# Tuning a minibinder against E. coli DaaF

The target is DaaF, the F1845 fimbrial adhesin operon regulatory protein of Escherichia coli: MKINKLTLNERKNDILSYFGEINAPCRTSEVAEHLGVSAYQARHYLQCLEKEGKIKRSPVRRGASTLWEISSIPP

The starting design is an 82-residue minibinder: SNFSEEETDRLSSKLIAAAIESRRQGSPEPARAAFLGFSEKEQNAVVDNYDDQLERAERRGDKEAVAALDLIEAVWPSLALQ

Predicted complex (target, then binder):
């Protein structure tokens, strides 16, 4: 059971703060662990941030997990 | 690490096969059931591997697999309310 009533914006801000702290790329499932949500929920939030230009995903590499990181060129 | 590349490919292939069936039936239930039948660690691996599977399907021209993967990603938002 999830206790979370946070808005989409609150979760997105939490993710951005997390990336600012670790200053490193991380997997979708690692973001999920930080937020206390499922990996598919975390992917949804990350896609929203990507569409806003605030984060980017690494180039896809065969056999590798998707990595996300702060965008170096803010929109 | 959670799973080997080969084990992750097997899990992803299983989900893709279920999504192909979902498209054939016109119902998200085969894909939903397959994904929910995975353990949390298996779900993590499959979600982390999604982009790799999509690019691989696109590179080989496998339109059926691409459509299945699109369906899988569409199923995930309906689960996000849990």
């Amino acid at each position: 059971m999830k206790i979370n009533k946070l808005t989409l914006n609150e979760r997105k801000n939490d993710i951005l703060s997390y990336f600012g702290e670790i200053n490193a790329p991380c997997r979708t499932s690692e973001v999920a662990e930080h937020l206390g949500v499922s990996a598919y929920q975390a992917r949804h939030y990350l896609q929203c941030l990507e569409k806003e230009g605030k984060i980017k995903r690494s180039p896809v590499r065969r056999g590798a997990s998707t990595l996300w990181e702060i965008s170096s060129i803010p929109p | 690490s959670n799973f080997s590349e080969e084990e992750t490919d097997r899990l992803s292939s299983k989900l893709i096969a279920a999504a192909i069936e979902s498209r054939r039936q016109g119902s998200p239930e085969p894909a939903r059931a397959a994904f929910l039948g995975f353990s949390e660690k298996e779900q993590n691996a499959v979600v982390d591997n999604y982009d790799d599977q999509l690019e691989r399907a696109e590179r080989r021209g496998d339109k059926e697999a691409v459509a299945a993967l699109d369906l899988i990603e569409a199923v995930w938002p309906s689960l996000a309310l849990q």

The site on DaaF combines a helical face (Thr28, Ser29, Ala39, Tyr40, Gln41, Arg43, His44, Gln47), Arg57 on a strand, and a loop running from Val60 to Thr66. Arg27, Arg61 and Arg62 add to its positive charge.

The binder docks mainly through helices 3 and 4. On helix 3, Val47 sits against the helical face, Asp48 hydrogen-bonds to target Thr28 and Ser29, and Asp51 pairs with target Arg43 and Arg57. On helix 4, Glu73 also pairs with that Arg43, while Trp76 and Leu79 cover target Tyr40.

All structures and binding outcomes here are computed, not measured. Each variant is built on the best design so far, the baseline, and ranked against it.

## Glu58Lys/Glu73Asp/Trp76Phe

Glu58Lys/Glu73Asp/Trp76Phe ranks level with the starting design, which remains the baseline. Although shorter than glutamate, Asp73 keeps the salt bridge to target Arg43 and the hydrogen bond to target Gln47. Phe76 lies against target Tyr40 and Arg43 as tryptophan does, and binder position 58 makes no lasting contact with either charge. The conservative swaps appear to preserve the chemistry that matters.

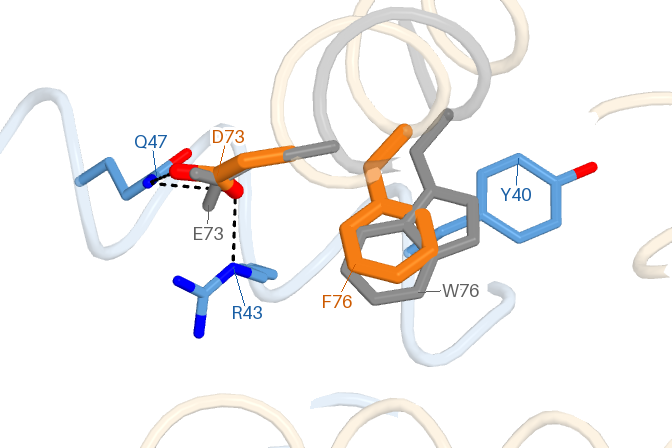
Glu73Asp and Trp76Phe beside target Tyr40, Arg43 and Gln47, with old side chains in gray, new ones in orange and target residues in blue. Only one of the repeated predictions is pictured each time, with dashes for its possible hydrogen bonds; only those that persist from model to model count as bonds in the text.

## Glu6Lys

Glu6Lys leaves the ranking about where it is and is not kept. Neither side chain at this helix 1 position engages DaaF, which may be why a charge reversal is tolerated despite the basic site. Elsewhere, binder Arg56 comes close to the similarly charged target Arg62.

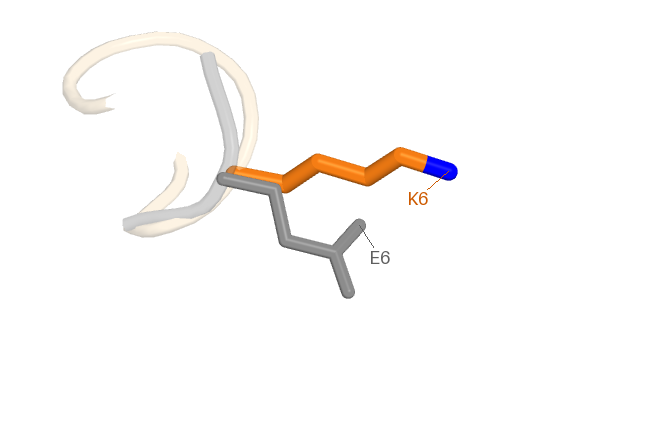
Glu6Lys, with no target residue near enough to draw.

## Asp48Tyr/Tyr50Asp

The Asp48Tyr/Tyr50Asp variant ranks far worse and is dropped. In the baseline, Asp48 hydrogen-bonds to the backbone of target Thr28 and Ser29 and to the Ser29 side chain, while Tyr50 leans on target Arg43. The variant has no reliably predicted docking position, so its contacts cannot be read.

A small carboxylate suits backbone amides at the start of a helix, and a bulky phenol cannot easily replace it. That makes position 48 the likely cause, though the two substitutions are not separated.

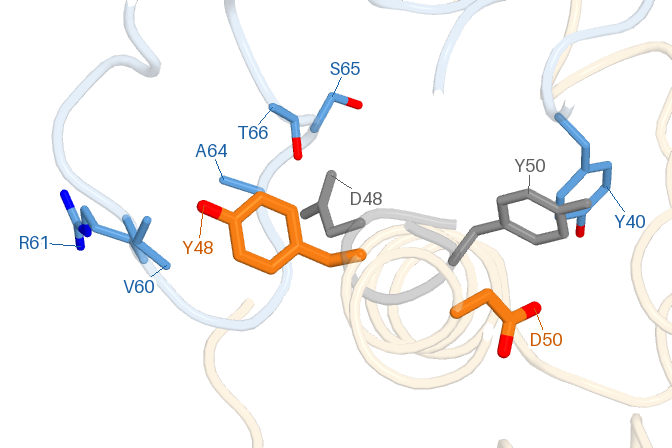
Asp48Tyr and Tyr50Asp, with the old binder overlaid on the new pose, near target Tyr40, Val60, Arg61, Ala64, Ser65 and Thr66.

## Asn44Tyr/Asp48Asn/Tyr50Trp

With Asn44Tyr/Asp48Asn/Tyr50Trp the design ranks worse, so the baseline stands. Asn48 reproduces the aspartate's hydrogen bonds, Trp50 still meets target Arg43, and Tyr44 extends beyond target Ser29 to Glu33 and Ala39. Binder Glu5 gains a salt bridge to target Arg62, but binder Arg56 crowds that same arginine, and Glu73 loses its hydrogen bond to target Gln47.

One reading is that a neutral amide at 48 offers less than a carboxylate beside target Arg27. The larger aromatics could also be responsible.

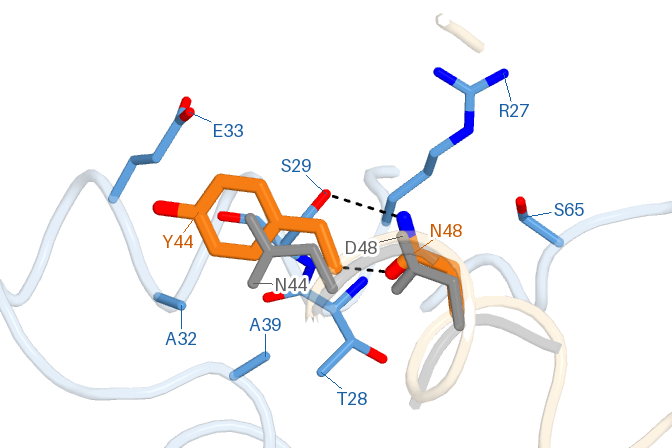
Asp48Asn and Asn44Tyr among target residues including Arg27, Thr28, Ser29, Glu33 and Ala39.

## Thr8Ile/Asp52Glu

Thr8Ile/Asp52Glu ranks about the same and is left behind. Like aspartate, Glu52 rests on target Arg62 and hydrogen-bonds to the Gly63 backbone, and it also reaches Val60 in that loop. Binder position 8 stays off the interface. Binder Glu5 moves from target Gly63 to a salt bridge with Arg62, while helix 4 loses some packing on target Tyr40 and Arg43, so gains and losses may cancel.

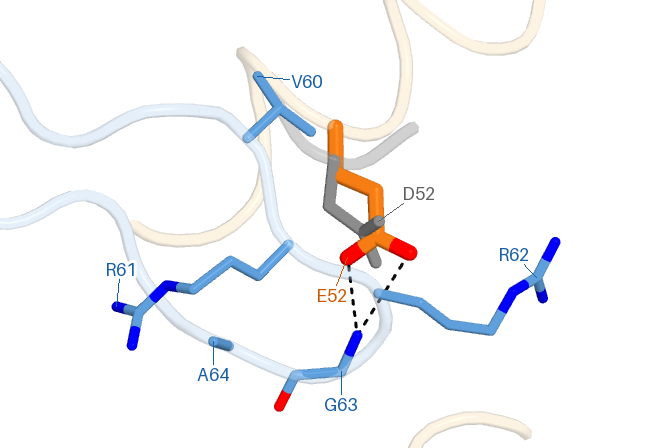
Asp52Glu against the target loop from Val60 to Ala64.

## Val47Ile/Trp76Phe

No real change in rank follows from Val47Ile/Trp76Phe, and neither is retained. Ile47 meets the same target residues as valine (Thr28, Ala39, Tyr40 and Arg43), suggesting room for an extra methyl group. Phe76 keeps target Arg43 but here leaves Tyr40. Binder Tyr50 slips off target Arg43, and Ala80 picks up target His44.

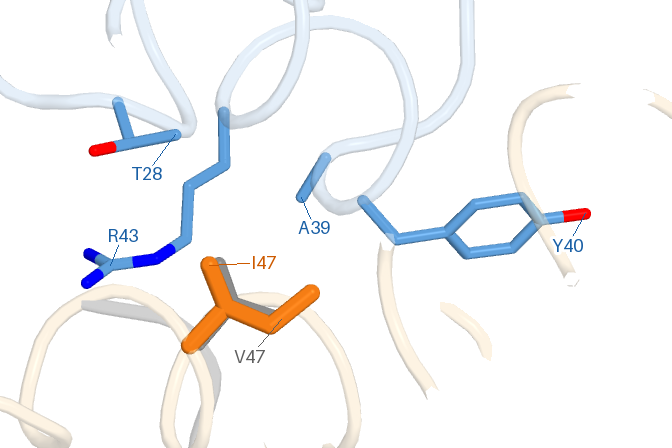
Val47Ile surrounded by target Thr28, Ala39, Tyr40 and Arg43.

## Ser12Phe/Glu55Asp

Ser12Phe/Glu55Asp ranks better and becomes the baseline. Asp55 touches target Val60 just as glutamate does, and position 12 on helix 1 has no stable contact with DaaF before or after. Binder Asn49 gains a hydrogen bond to target Ser65, while Glu5, Asp48 and Tyr50 give up packing on target Gly63, Ser65 and Arg43, respectively.

The substituted residues' own contacts do not explain the gain. Phenylalanine might alter how the binder's helices settle together, but either substitution could contribute.

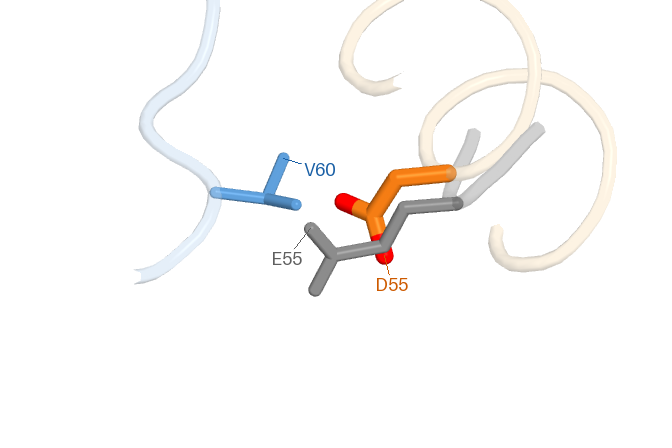
Glu55Asp next to target Val60.

## Phe12Ser/Glu58Lys

Phe12Ser/Glu58Lys ranks worse, so Phe12 and Glu58 stay. Neither position contacts DaaF steadily, yet the previous rearrangement reverses: Asn49 loses its bond to target Ser65, and the packing by binder Glu5, Asp48 and Tyr50 returns.

Asp55 is still present, and Glu58Lys is tolerated in the first variant, which points toward an indirect benefit from Phe12. This remains an inference, since the reversion is not tested alone.

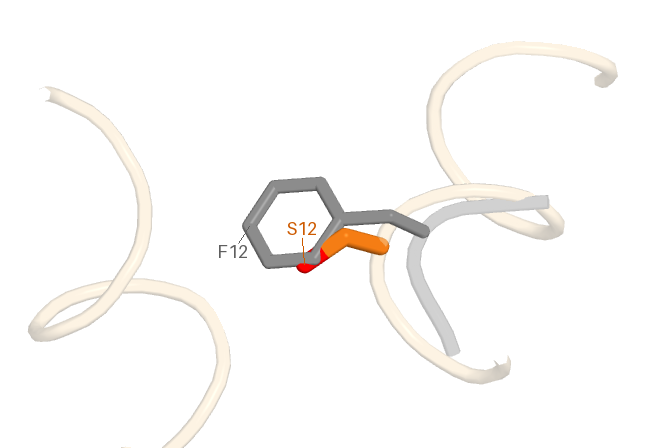
Phe12Ser, with no target residue within drawing range.

## Asp52Tyr

On its own, Asp52Tyr ranks even with the baseline and is not adopted. The ring spreads over target Val60, Arg62 and Gly63, giving up the hydrogen bond to the Gly63 backbone. Binder Asn49 also loses its bond to target Ser65. Broader packing plausibly compensates for the lost polar contacts.

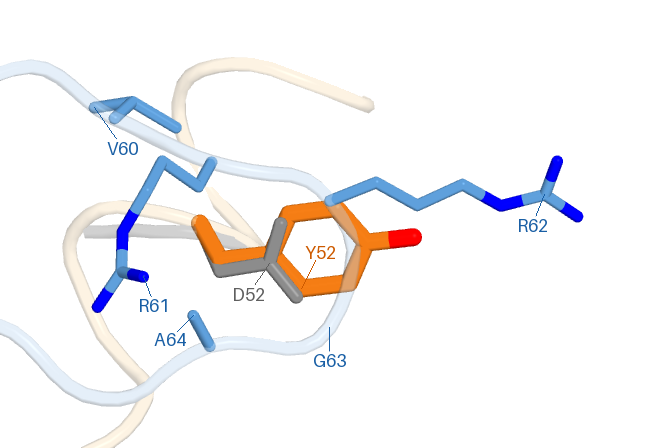
Asp52Tyr alongside target Val60, Arg61, Arg62, Gly63 and Ala64.

## Asp51His/Arg56Trp/Ala80Ile

Asp51His/Arg56Trp/Ala80Ile ranks far worse and is discarded. Asp51 forms salt bridges with target Arg43 and Arg57 and a hydrogen bond with Thr66, whereas His51 merely rests against that Arg57. Trp56 removes a like-charge encounter with target Arg62 but finds no steady partner, and position 80 shifts from target Gln41 and His44 to Tyr40. Binder Asp52, Asp55 and Glu73 lose contacts too.

The likeliest cause is the loss of a carboxylate between the target's arginines, a role that a mostly neutral histidine cannot fill. The other substitutions may add to the cost.

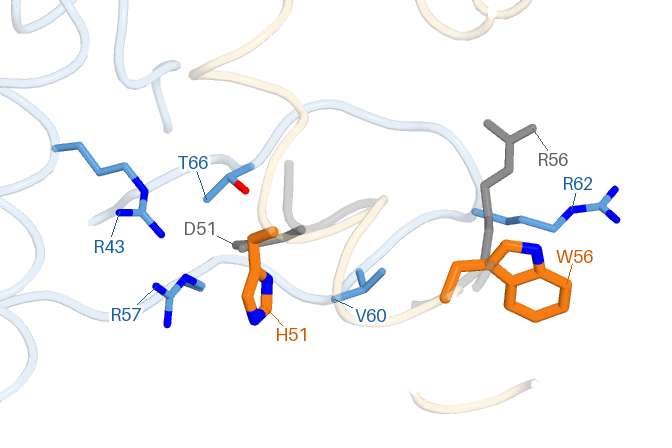
Asp51His and Arg56Trp with target Arg43, Arg57, Val60, Arg62 and Thr66.

## Asp9Glu

The ranking holds steady with Asp9Glu, which is not carried forward. This helix 1 residue keeps its charge and remains clear of DaaF. Binder Asp48 loses packing on target Arg27, and Asn49 its bond to target Ser65, so that bond alone seems unlikely to explain the earlier gain.

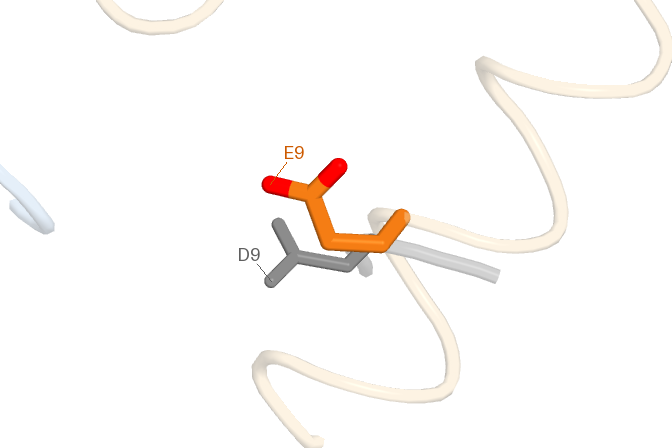
Asp9Glu, with no target residue close enough to appear.

## Asp55Tyr

Asp55Tyr ranks slightly worse, and aspartate stays. Asp55 sits against target Val60, while tyrosine leaves it and only grazes target Arg62. New contacts elsewhere, including binder Leu81 with target His44, do not make up the difference. Losing the Val60 contact, or an acid near this basic loop, could account for the small cost.

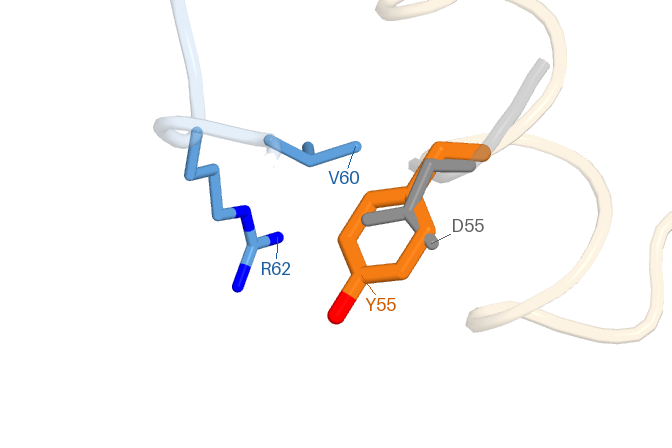
Asp55Tyr near target Val60 and Arg62.

## Trp76Phe

Tested alone, Trp76Phe ranks about the same, and the baseline keeps tryptophan. The smaller ring still covers target Tyr40 and Arg43. Binder Val47 loses touch with that tyrosine as Ala80 gains it. Together with the earlier Phe76 variants, this suggests that either aromatic ring serves here.

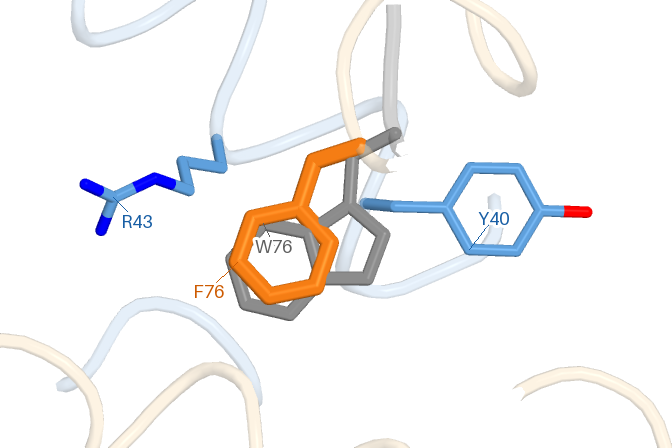
Trp76Phe against target Tyr40 and Arg43.

## Ser78Phe

Ser78Phe ranks slightly better and joins Phe12 and Asp55 in the baseline. Neither residue at this helix 4 position contacts DaaF consistently, and the interface is otherwise unchanged, so the contacts offer no explanation. Better packing within the binder is one possibility.

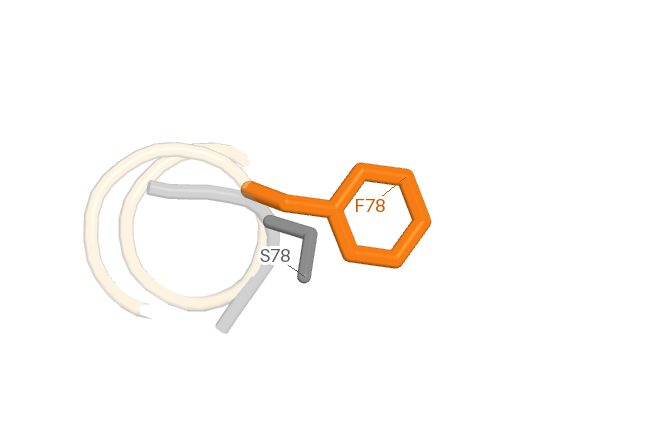
Ser78Phe, with no target residue near enough to show.

## Lys14Ile/Pro30Ala/Glu40Lys

Lys14Ile/Pro30Ala/Glu40Lys ranks on a par with the baseline and is set aside. The positions lie on binder helices 1, 2 and 3, and none holds a target contact before or after. Changes in charge and backbone flexibility here seem to leave the interface undisturbed.

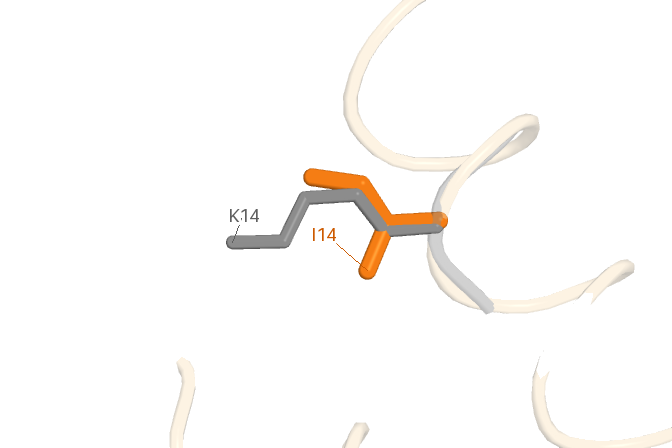
Lys14Ile, too far from the target for any of its residues to be drawn.

## Lys63Pro

Lys63Pro makes little difference to the rank and is not kept. Binder position 63 is off the interface with either residue, though the Leu79 backbone gains a hydrogen bond to target Lys2. Proline often disrupts helices, but a location near the start of helix 4 may make it acceptable.

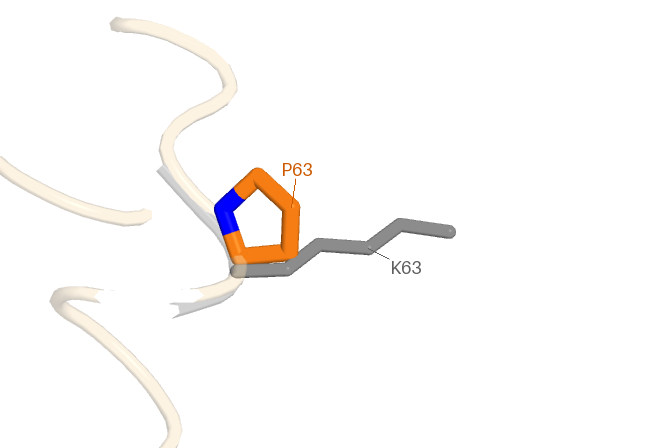
Lys63Pro, without any nearby target residue to draw.

## Asn49Thr/Arg56Trp/Ala80Leu

The Asn49Thr/Arg56Trp/Ala80Leu variant ranks about the same, leaving the baseline in place. Trp56 lies on target Arg62 without arginine's like charge, and binder Asp52 now forms a salt bridge with that residue. Leu80 adds target Tyr40 to its contacts with Gln41 and His44. Against this, Thr49 only brushes target Ser65 where asparagine hydrogen-bonds, and Glu73 loses its bond to target Gln47.

Tolerance of Trp56 and a larger aliphatic residue at 80 strengthens the suspicion that Asp51His drives the large drop seen with Asp51His/Arg56Trp/Ala80Ile.

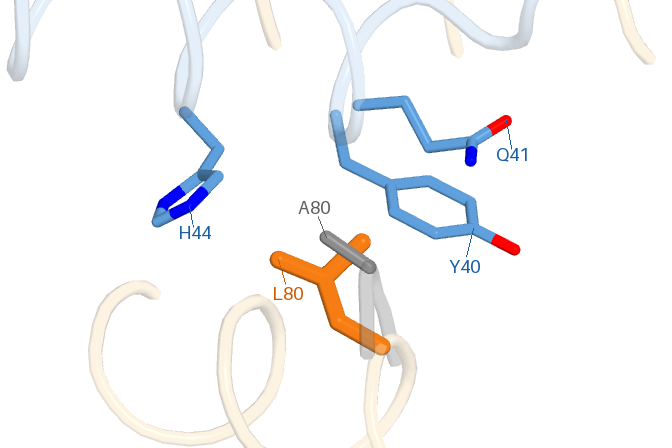
Ala80Leu beside target Tyr40, Gln41 and His44.

## Pro30Ala/Glu40Lys

Pro30Ala/Glu40Lys ranks level with the baseline and is not taken up. Binder position 30 remains away from DaaF, and Lys40 makes only glancing contact with target Val37, where glutamate has no steady partner. So light a touch probably adds little.

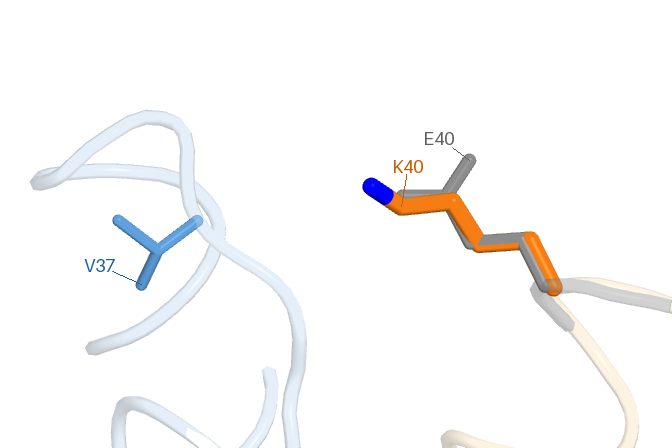
Glu40Lys near target Val37.

## Glu40Lys/Leu54Glu/Pro77Leu

Glu40Lys/Leu54Glu/Pro77Leu ranks better, and all three substitutions are kept. Lys40 skims target Ser38, position 54 has no stable contact either way, and Leu77, like proline, only just reaches target His44. Binder Leu81 now settles on that histidine, while Val47 loses contact with target Tyr40.

The other Glu40Lys variants bring no gain, making positions 54 and 77 the likelier contributors. Removing proline may regularize the end of helix 4, and Glu54 may complement the site's positive charge from a distance. Neither effect is isolated.

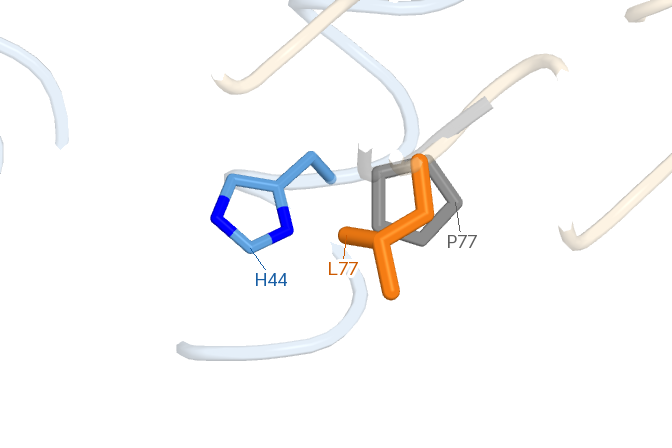
Pro77Leu next to target His44.

## The resulting design

The best design overall carries Ser12Phe/Glu40Lys/Leu54Glu/Glu55Asp/Pro77Leu/Ser78Phe. It ranks far better than the start, and its interface is predicted with confidence.

Its sequence is: SNFSEEETDRLFSKLIAAAIESRRQGSPEPARAAFLGFSKKEQNAVVDNYDDQEDRAERRGDKEAVAALDLIEAVWLFLALQ

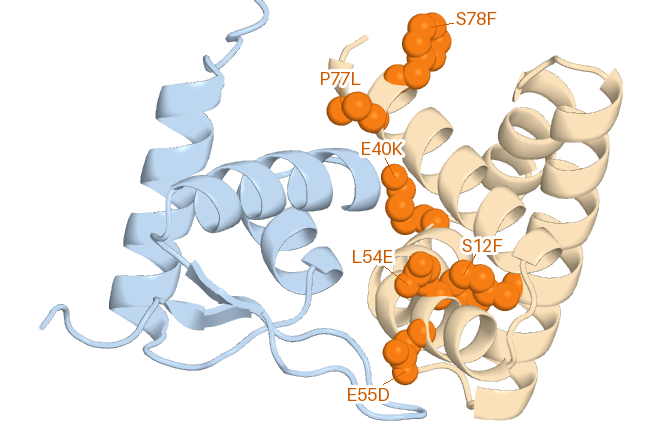
The whole complex, with DaaF in pale blue, the binder in pale orange and side chains that differ from the start as orange spheres.

## What DaaF wants from a binder

The predictions favor an acidic center on helix 3: Asp48 against target Thr28 and Ser29, and Asp51 between target Arg43 and Arg57. Every variant replacing either ranks worse or far worse, though always with other substitutions present. An acid at binder position 73 also pairs with target Arg43, and either length appears acceptable.

Around that center, the models favor nonpolar cover for the target's helical face. That means valine or isoleucine at binder position 47, tryptophan or phenylalanine at 76, and Phe35, Leu79, Ala80 and Leu81 over the patch formed by target Tyr40, Gln41 and His44. Facing the target loop, binder position 52 accepts aspartate, glutamate or tyrosine, while 55 slightly prefers aspartate to tyrosine.

The predictions argue against neutralizing or enlarging the central aspartates, and against assuming that added contacts mean stronger binding. Each improvement preserves that center and includes a hydrophobic substitution with little or no target contact (Phe12, Phe78 or Leu77), possibly supporting the fold that presents the interface.